# A minibinder along a strand edge of acyl-CoA thioesterase

The starting design, a 93-residue minibinder, lays one of its strands alongside a strand of a bacterial acyl-CoA thioesterase. Every structure and every verdict on binding here comes from prediction, not measurement.

Target: MRLEDSSLTLRVRPNDLDSLGHVNNATVLEYLETGRWAWLEQNGMRQGAAVIGLTLRVEVDYLKEISPPDVVIWTHLEEPTPEELGDAEAVNYRVRFHQKILVGTARQVAVEAHVQAGFVRAADRSLCSVQEFLEAARLPKS

Starting binder: RRLVRATVFLPGGRYLDIELDPERKVLRPVAASEGELPDLRFDSASVRLSESENGRRFEAEFELAGQRYRLTLIVPRNTDRGAVVSSLRRLPN

Predicted starting complex, target first:
């Protein structure tokens, strides 16, 4: 069964805006992170209690300015390669997200991002392999 | 009392803005990528409401253009952002 993409709708707050009335670049990173946690929650991973996320690399294309009233953040987990899934070798732990932030009534893409993340188990701080992460994300919600 | 609004993405790169009234258990479209609001056949009996440590969860089923879908909405607890997480699963016919 395929993991589901998530869509997060957020209100743009006045505090998100710079002096020119647009969402600043640092706040975009916050939107992207919130989108990844929405993806995790939708796919059965409880925030803070079960896993701790590590952002390892972020590549962002800023394509259009972002203004009120809202944004939609699309989050997709990229399919791992066979090499990333590994077999009995040392832990491959990086998962890759593809994300977009859409704006306006036409839902135009204002930001496109590719994010590498890793996850540790909250209980013992051990690193999740790509395979273990995928298995956890597919478990029925409890 | 508060209505829940979200954007969902349909196959083929289309989108649908929807509005859910959880008190009345009513779901309706409010905007669409193709301009005209689609004829959405909503099943009020399918609405499920639940609470979790991560927020309030709403599920509903609807039919659009002969295809059945399950909508899931999550309104996170403790956010002032008006946040709504939405997803759509196509159901077998």
């Amino acid at each position: 069964m395929r993991l589901e993409d998530s869509s997060l709708t957020l209100r743009v707050r006045p505090n998100d805006l710079d002096s020119l009335g647009h969402v600043n670049n640092a706040t975009v990173l916050e939107y992207l992170e919130t989108g990844r946690w929405a993806w995790l929650e939708q796919n059965g991973m409880r925030q803070g209690a079960a896993v701790i996320g590590l952002t390892l690399r972020v590549e962002v294309d800023y394509l259009k300015e972002i203004s009120p009233p809202d944004v939609v953040i699309w989050t997709h987990l990229e399919e791992p390669t066979p090499e990333e899934l590994g077999d009995a070798e040392a832990v491959n732990y990086r998962v890759r997200f593809h994300q977009k932030i859409l704006v306006g009534t036409a839902r135009q893409v204002a930001v496109e991002a590719h994010v590498q993340a890793g996850f540790v188990r909250a209980a013992d701080r051990s690193l999740c392999s790509v395979q273990e992460f995928l298995e956890a994300a597919r478990l029925p919600k409890s | 009392r508060r209505l829940v609004r979200a954007t969902v993405f349909l196959p083929g790169g289309r989108y649908l803005d929807i509005e859910l009234d959880p008190e009345r258990k009513v779901l309706r479209p409010v905007a669409a990528s193709e301009g005209e609001l689609p004829d959405l056949r909503f099943d009020s009996a399918s609405v499920r409401l639940s609470e979790s440590e991560n927020g309030r969860r709403f599920e509903a089923e609807f039919e659009l253009a002969g295809q059945r879908y399950r909508l899931t909405l999550i309104v996170p607890r403790n956010t002032d952002r008006g946040a709504v997480v939405s997803s759509l699963r196509r159901l077998p016919n």

Binder Arg81, Val84 and Ser86 pair backbone to backbone with target Arg11, Thr9 and Ser7. On one flank, binder Thr7, Phe9, Tyr15 and Asp17 cover the target sheet around Val72, Leu102 and Arg107. On the other, binder Asn54, Val85 and Ser87 meet a target helix carrying Ala38, Glu41 and Gln42. Each step makes substitutions in the baseline, the best design so far.

## The two flanks

Step 1 combines F9M and P76Y. Binder Phe9 rests on target Ser7, Val72 and Leu102, while Pro76 has no lasting contact. The pair outperforms the start in silico by a wide margin and becomes the baseline. Met9 lies against target Trp74 and Leu102, Tyr76 hydrogen-bonds to target Glu41, and binder Thr72 and Ile74 also engage the helix. Flexible methionine may fit the sheet better, or the added helix contacts may matter more.

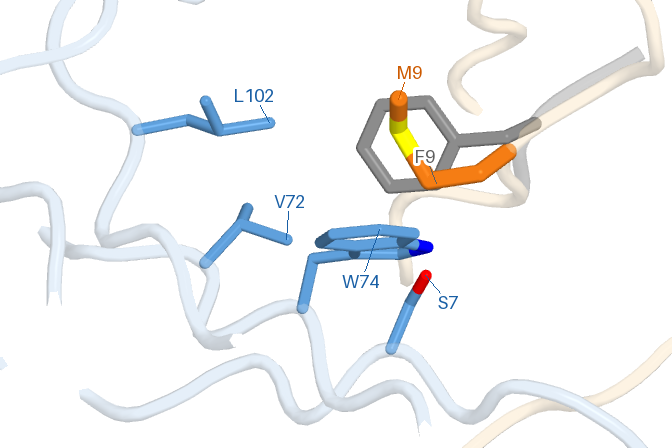
F9M, with the old side chain gray, the new one orange, and target Ser7, Val72, Trp74 and Leu102 blue. These views use one predicted model apiece and draw its polar contacts as dashes; the text follows the consensus of the predictions, so the two can differ.

Step 2 tries S52N, D80Y and R89L. Binder Ser52 hydrogen-bonds to target Glu41, while Asp80 and Arg89 form salt bridges with target Arg13 and Glu4. This design underperforms badly in silico. All three interactions disappear, and Tyr80 lies against target Thr34, Trp37 and Glu41, suggesting a displaced loop.

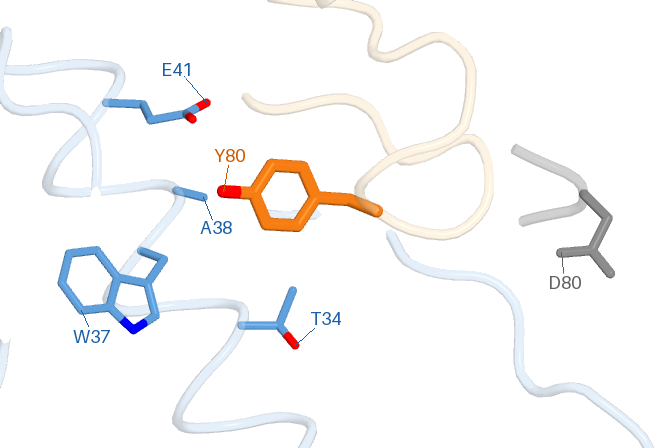
D80Y, with the old binder laid onto the new pose, near target Thr34, Trp37 and Glu41.

Step 3 makes T7V, M9F and V84A. Binder Thr7 touches target Thr9, Val72 and Arg107, Met9 covers target Trp74 and Leu102, and Val84 pairs with target Thr9. In silico the variant greatly underperforms. It has no reliable pose, so blaming the loss of threonine's hydrogen bond to target Arg107 is only a guess.

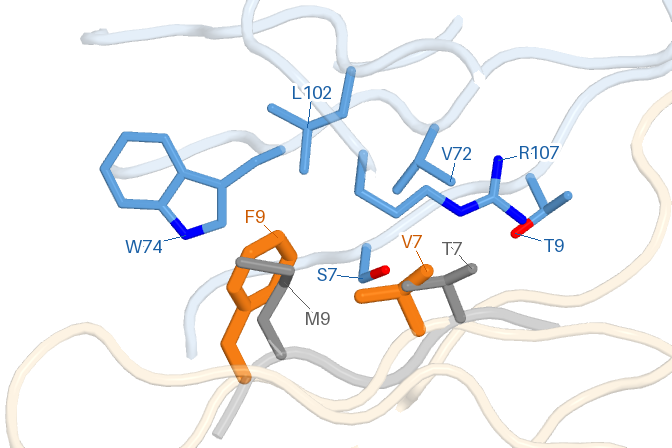
T7V and M9F with target Val72, Trp74, Leu102 and Arg107.

## The edge strand and the loop leading into it

Step 4 replaces binder arginines through R57E, R81E and R89F. Arg57 grazes target Gln42, Arg81 pairs with target Arg11 and leans on Leu10 and Arg13, and Arg89 bridges to target Glu4. The result underperforms heavily in silico. Glu81 touches target Arg11 without the backbone pairing, and Phe89 cannot form a salt bridge. Either loss could contribute, as could the large shift in charge.

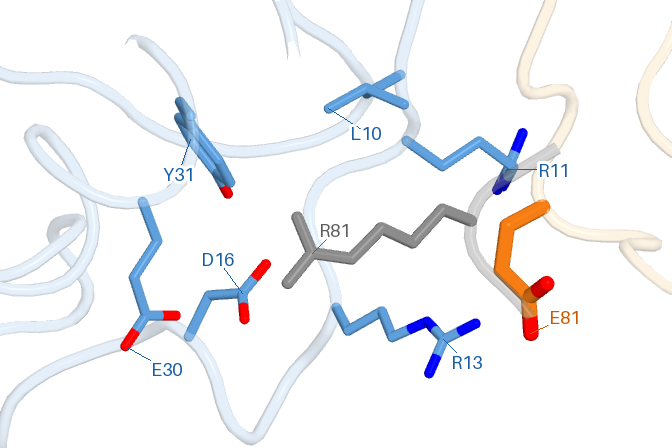
R81E among target Leu10, Arg11, Arg13 and Asp16.

Step 5 brings M9F, G82D and S86A. Binder Met9 sits on target Trp74 and Leu102, Gly82 skims target Thr9, and Ser86 pairs with target Ser7. Together they underperform in silico by a large margin. Ala86 keeps the pairing, Asp82 makes only glancing contact, and Phe9 touches more of the sheet, but binder Thr72 and Ile74 lose helix contacts. Those contacts arrived alongside Met9, so phenylalanine may seat the binder differently.

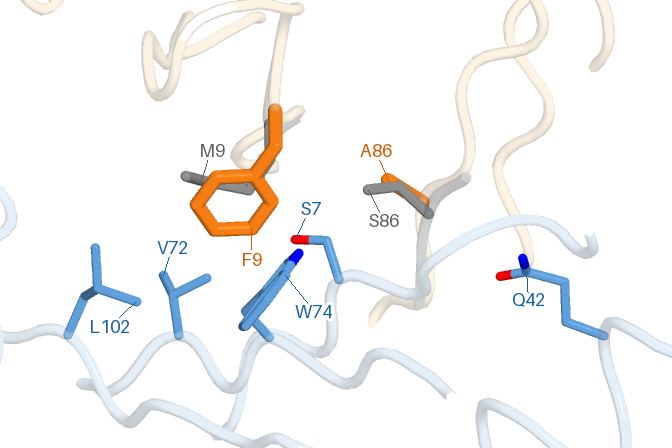
M9F and S86A with target Ser7, Gln42, Trp74 and Leu102.

Step 6 tests N54L, R81K and R89L. Binder Asn54 hydrogen-bonds to target Glu41, Arg81 lies along target Leu10, Arg11 and Arg13, and Arg89 bridges to target Glu4. The combination strongly underperforms in silico. Lys81 preserves the main contacts, but the leucines offer only packing to the glutamates, and binder Tyr76 leaves target Glu41. Depriving those carboxylates of polar partners is the likelier cost.

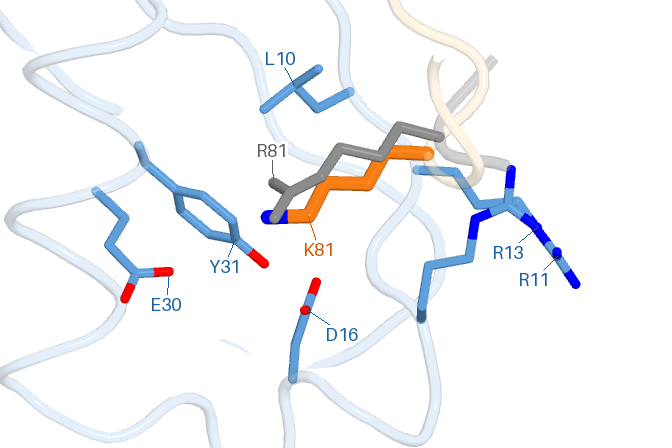
R81K beside target Leu10, Arg11, Arg13 and Asp16.

Step 7 introduces G82H and S86H, where the binder's glycine brushes target Thr9 and its serine pairs with target Ser7. The design underperforms severely in silico. No trustworthy placement emerges; perhaps the rings crowd the strand pairing.

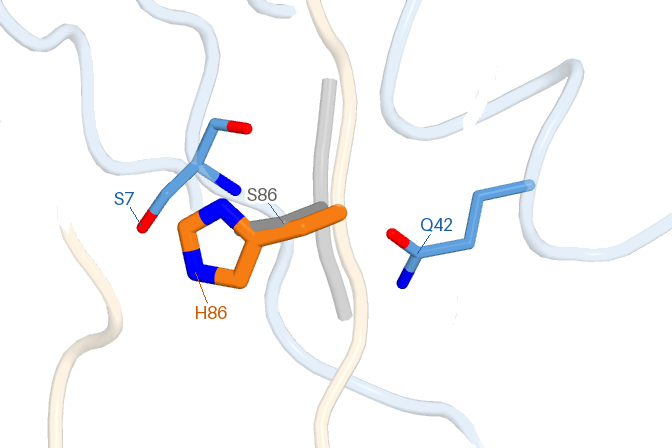
S86H with target Ser7 and Gln42.

Step 8 reverses charges with E53R and R81D. Binder Glu53 has no persistent partner in this baseline, while Arg81 contacts target Leu10, Arg11 and Arg13. In silico the variant ties with the baseline, which stays. Arg53 approaches the like-charged target Arg46, and Asp81 hardly reaches the target. The contacts do not explain this tolerance, but Arg81 appears replaceable.

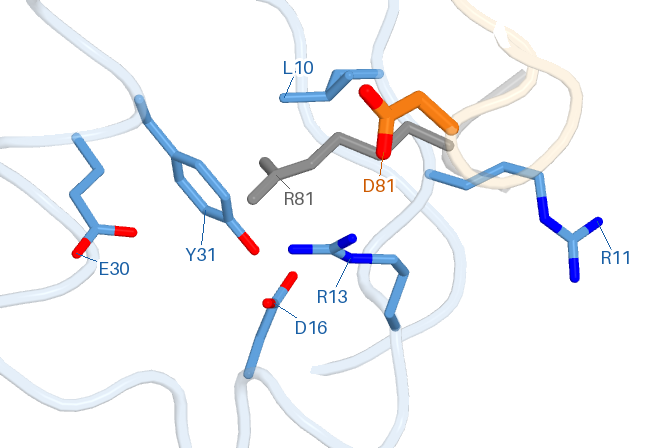
R81D near target Leu10, Arg11, Arg13 and Glu30.

Step 9 couples D17E with S86P. Binder Asp17 forms a salt bridge with target Arg107, and Ser86 pairs with target Ser7. This pair greatly underperforms in silico and cannot be placed with confidence. Proline lacks the amide hydrogen used in strand pairing, making it the natural suspect.

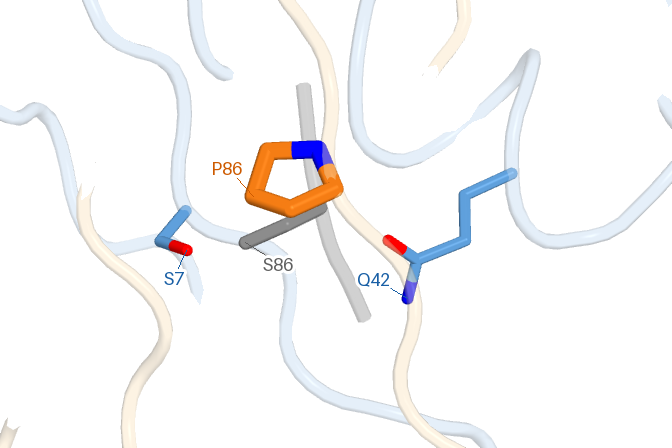
S86P with target Ser7 and Gln42.

## The edge strand and its neighbours on the helix and sheet

Step 10 makes L37E, S46D and V85S. Binder Leu37 and Ser46 sit in loops without regular target contact; Val85 touches target Leu8, Ala38 and Gln42. The design outperforms the baseline in silico, and all three substitutions carry forward. Ser85 keeps its contact with target Leu8 and adds a side-chain hydrogen bond to Gln42, although binder Tyr76 releases target Glu41. The hydroxyl plausibly suits the glutamine amide, but the loop changes may contribute.

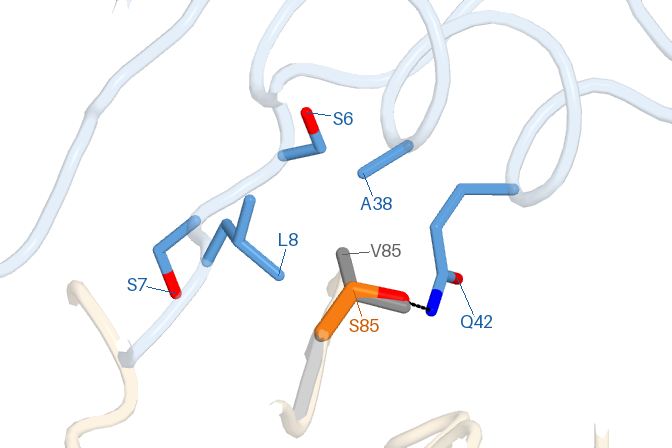
V85S with target Leu8, Ala38 and Gln42.

Step 11 tries S52K and G82Q. Binder Ser52 hydrogen-bonds to target Glu41, and Gly82 just reaches target Thr9. The outcome is about level in silico, so neither is kept. Lys52 disengages, while Gln82 takes over the backbone pairing with target Arg11 and binder Tyr76 returns to target Glu41. Gains and losses may cancel.

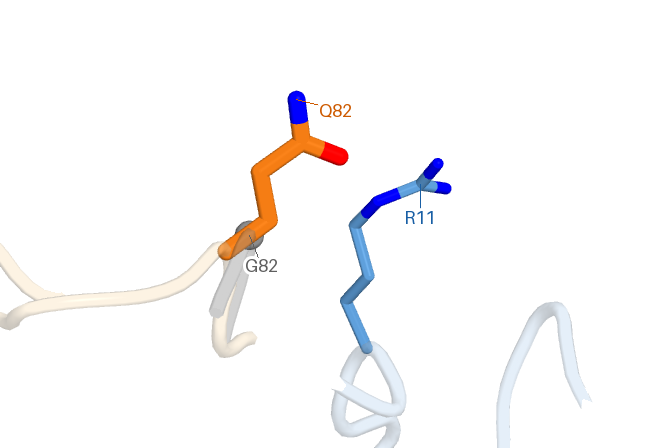
G82Q beside target Arg11.

Step 12 combines M9V and R81Q. Binder Met9 touches target Trp74 and Leu102; Arg81 now bridges to target Asp16 besides its usual contacts. The variant matches the baseline in silico without replacing it. Val9 retains only target Trp74, and Gln81 keeps the packing and backbone pairing without the salt bridge, which suggests that the charge is dispensable.

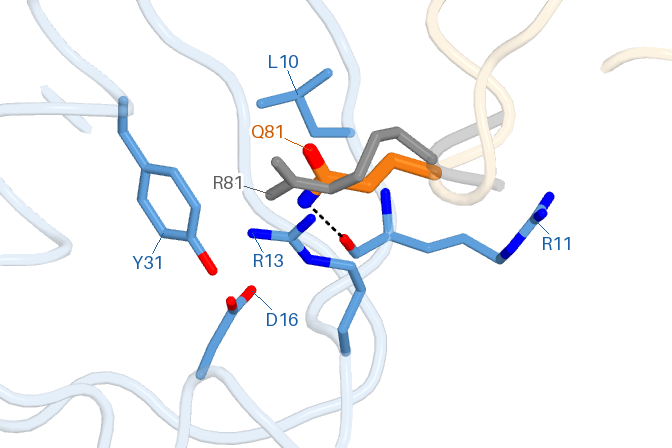
R81Q with target Leu10, Arg11, Arg13 and Asp16.

Step 13 tests D80Y and S87H. Binder Asp80 holds target Arg11 and Arg13, and Ser87 hydrogen-bonds to target Gln42. In silico this underperforms by a long way. His87 touches target Glu4 and Gln42 without that bond, Tyr80 moves to target Thr34 and Trp37, and binder Arg81 loses its backbone pairing. The resemblance to step 2 implicates the tyrosine.

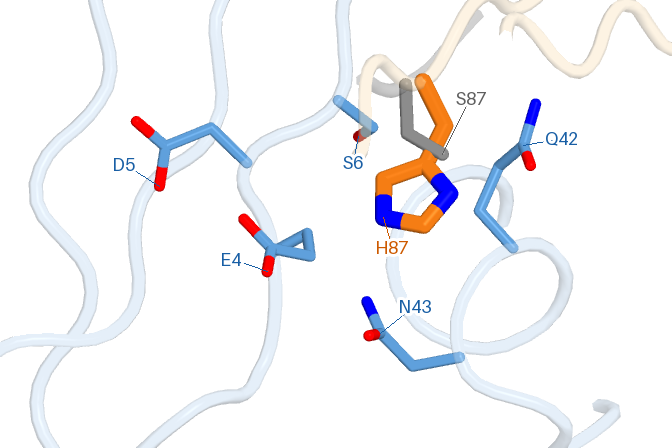
S87H near target Glu4, Ser6 and Gln42.

Step 14 brings T7F, I74T and S85H. Binder Thr7 hydrogen-bonds to target Ser7, Thr9 and Arg107, Ile74 rests on target Glu41 and Gln42, and Ser85 contacts target Leu8 and Gln42. The trio underperforms sharply in silico. Phe7 trades hydrogen bonds for packing, Thr74 leaves the helix, and His85 bonds to target Ser6 and Gln42 but loses Leu8. Extra bulk may prevent close seating.

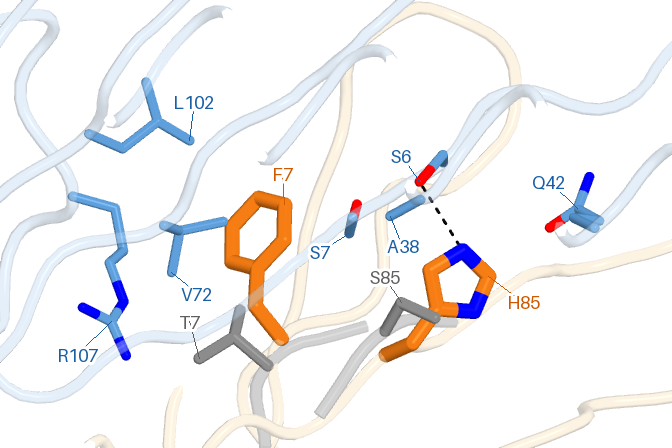
T7F and S85H with target Ser6, Gln42, Val72 and Arg107.

Step 15 joins R81D and S86Q. Binder Arg81 contacts target Leu10, Arg11, Arg13 and Asp16, and Ser86 bonds to target Ser7 through backbone and side chain. The design underperforms in silico. Gln86 preserves those bonds, but Asp81 merely touches target Arg11, and binder Asp80 loses its salt bridge. Since R81D was tolerated in step 8, the glutamine or the different background may be responsible.

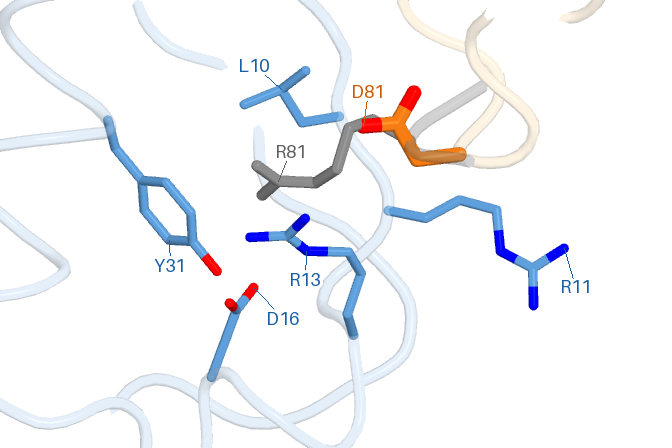
R81D with target Leu10, Arg11, Arg13 and Asp16.

Step 16 makes E36V, L49A and S86T. Binder Glu36 and Leu49 have no stable target contact, while Ser86 bonds to target Ser7. This version outperforms the baseline in silico and replaces it. Val36 and Ala49 remain uninvolved, and Thr86 keeps only the backbone pairing. The contacts do not account for the gain, though threonine's preference for strands might.

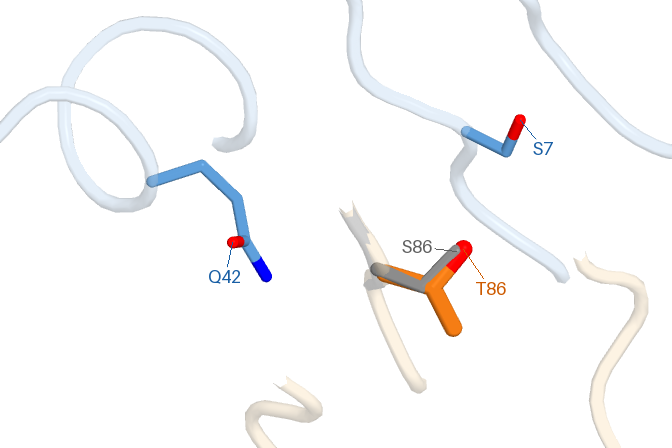
S86T with target Ser7 and Gln42.

## The whole interface

The best design comes from step 16 and carries F9M, E36V, L37E, S46D, L49A, P76Y, V85S and S86T. It far outperforms the start in silico, with a confidently predicted interface.

Final binder: RRLVRATVMLPGGRYLDIELDPERKVLRPVAASEGVEPDLRFDSADVRASESENGRRFEAEFELAGQRYRLTLIVYRNTDRGAVSTSLRRLPN

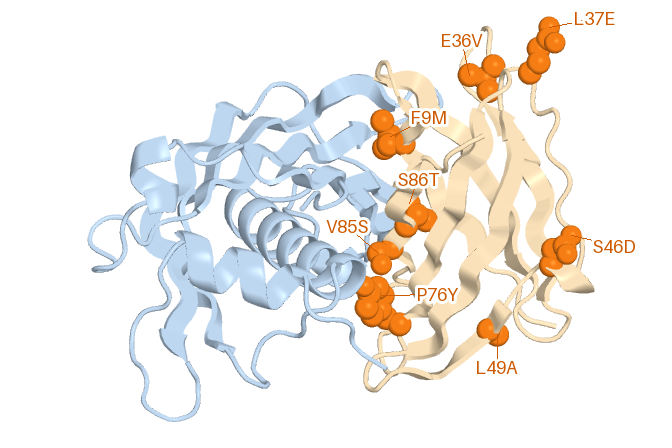
The final complex, with the target pale blue, the binder pale orange and the substituted side chains as orange spheres.

The predictions favor a binder whose residues 81, 84 and 86 pair through their backbones with target Arg11, Thr9 and Ser7. Small hydroxyl side chains suit binder positions 85 to 87, with Ser85 and Ser87 addressing target Gln42. On the sheet flank, they favor binder Met9 against target Trp74 and Leu102, with valine tolerated, and binder Thr7 and Asp17 at target Arg107. On the helix flank, they favor binder Ile74 for packing and polar Ser52 and Asn54 for target Glu41. Binder Asp80 complements target Arg13, whereas position 81 need not be positive.

Designs fare poorly in silico with tyrosine at binder position 80, a return to phenylalanine at 9, hydrophobic replacements for Thr7 or Arg89, histidine at 85 to 87, or proline at 86. Because the substitutions always come in groups, each of these preferences remains an inference.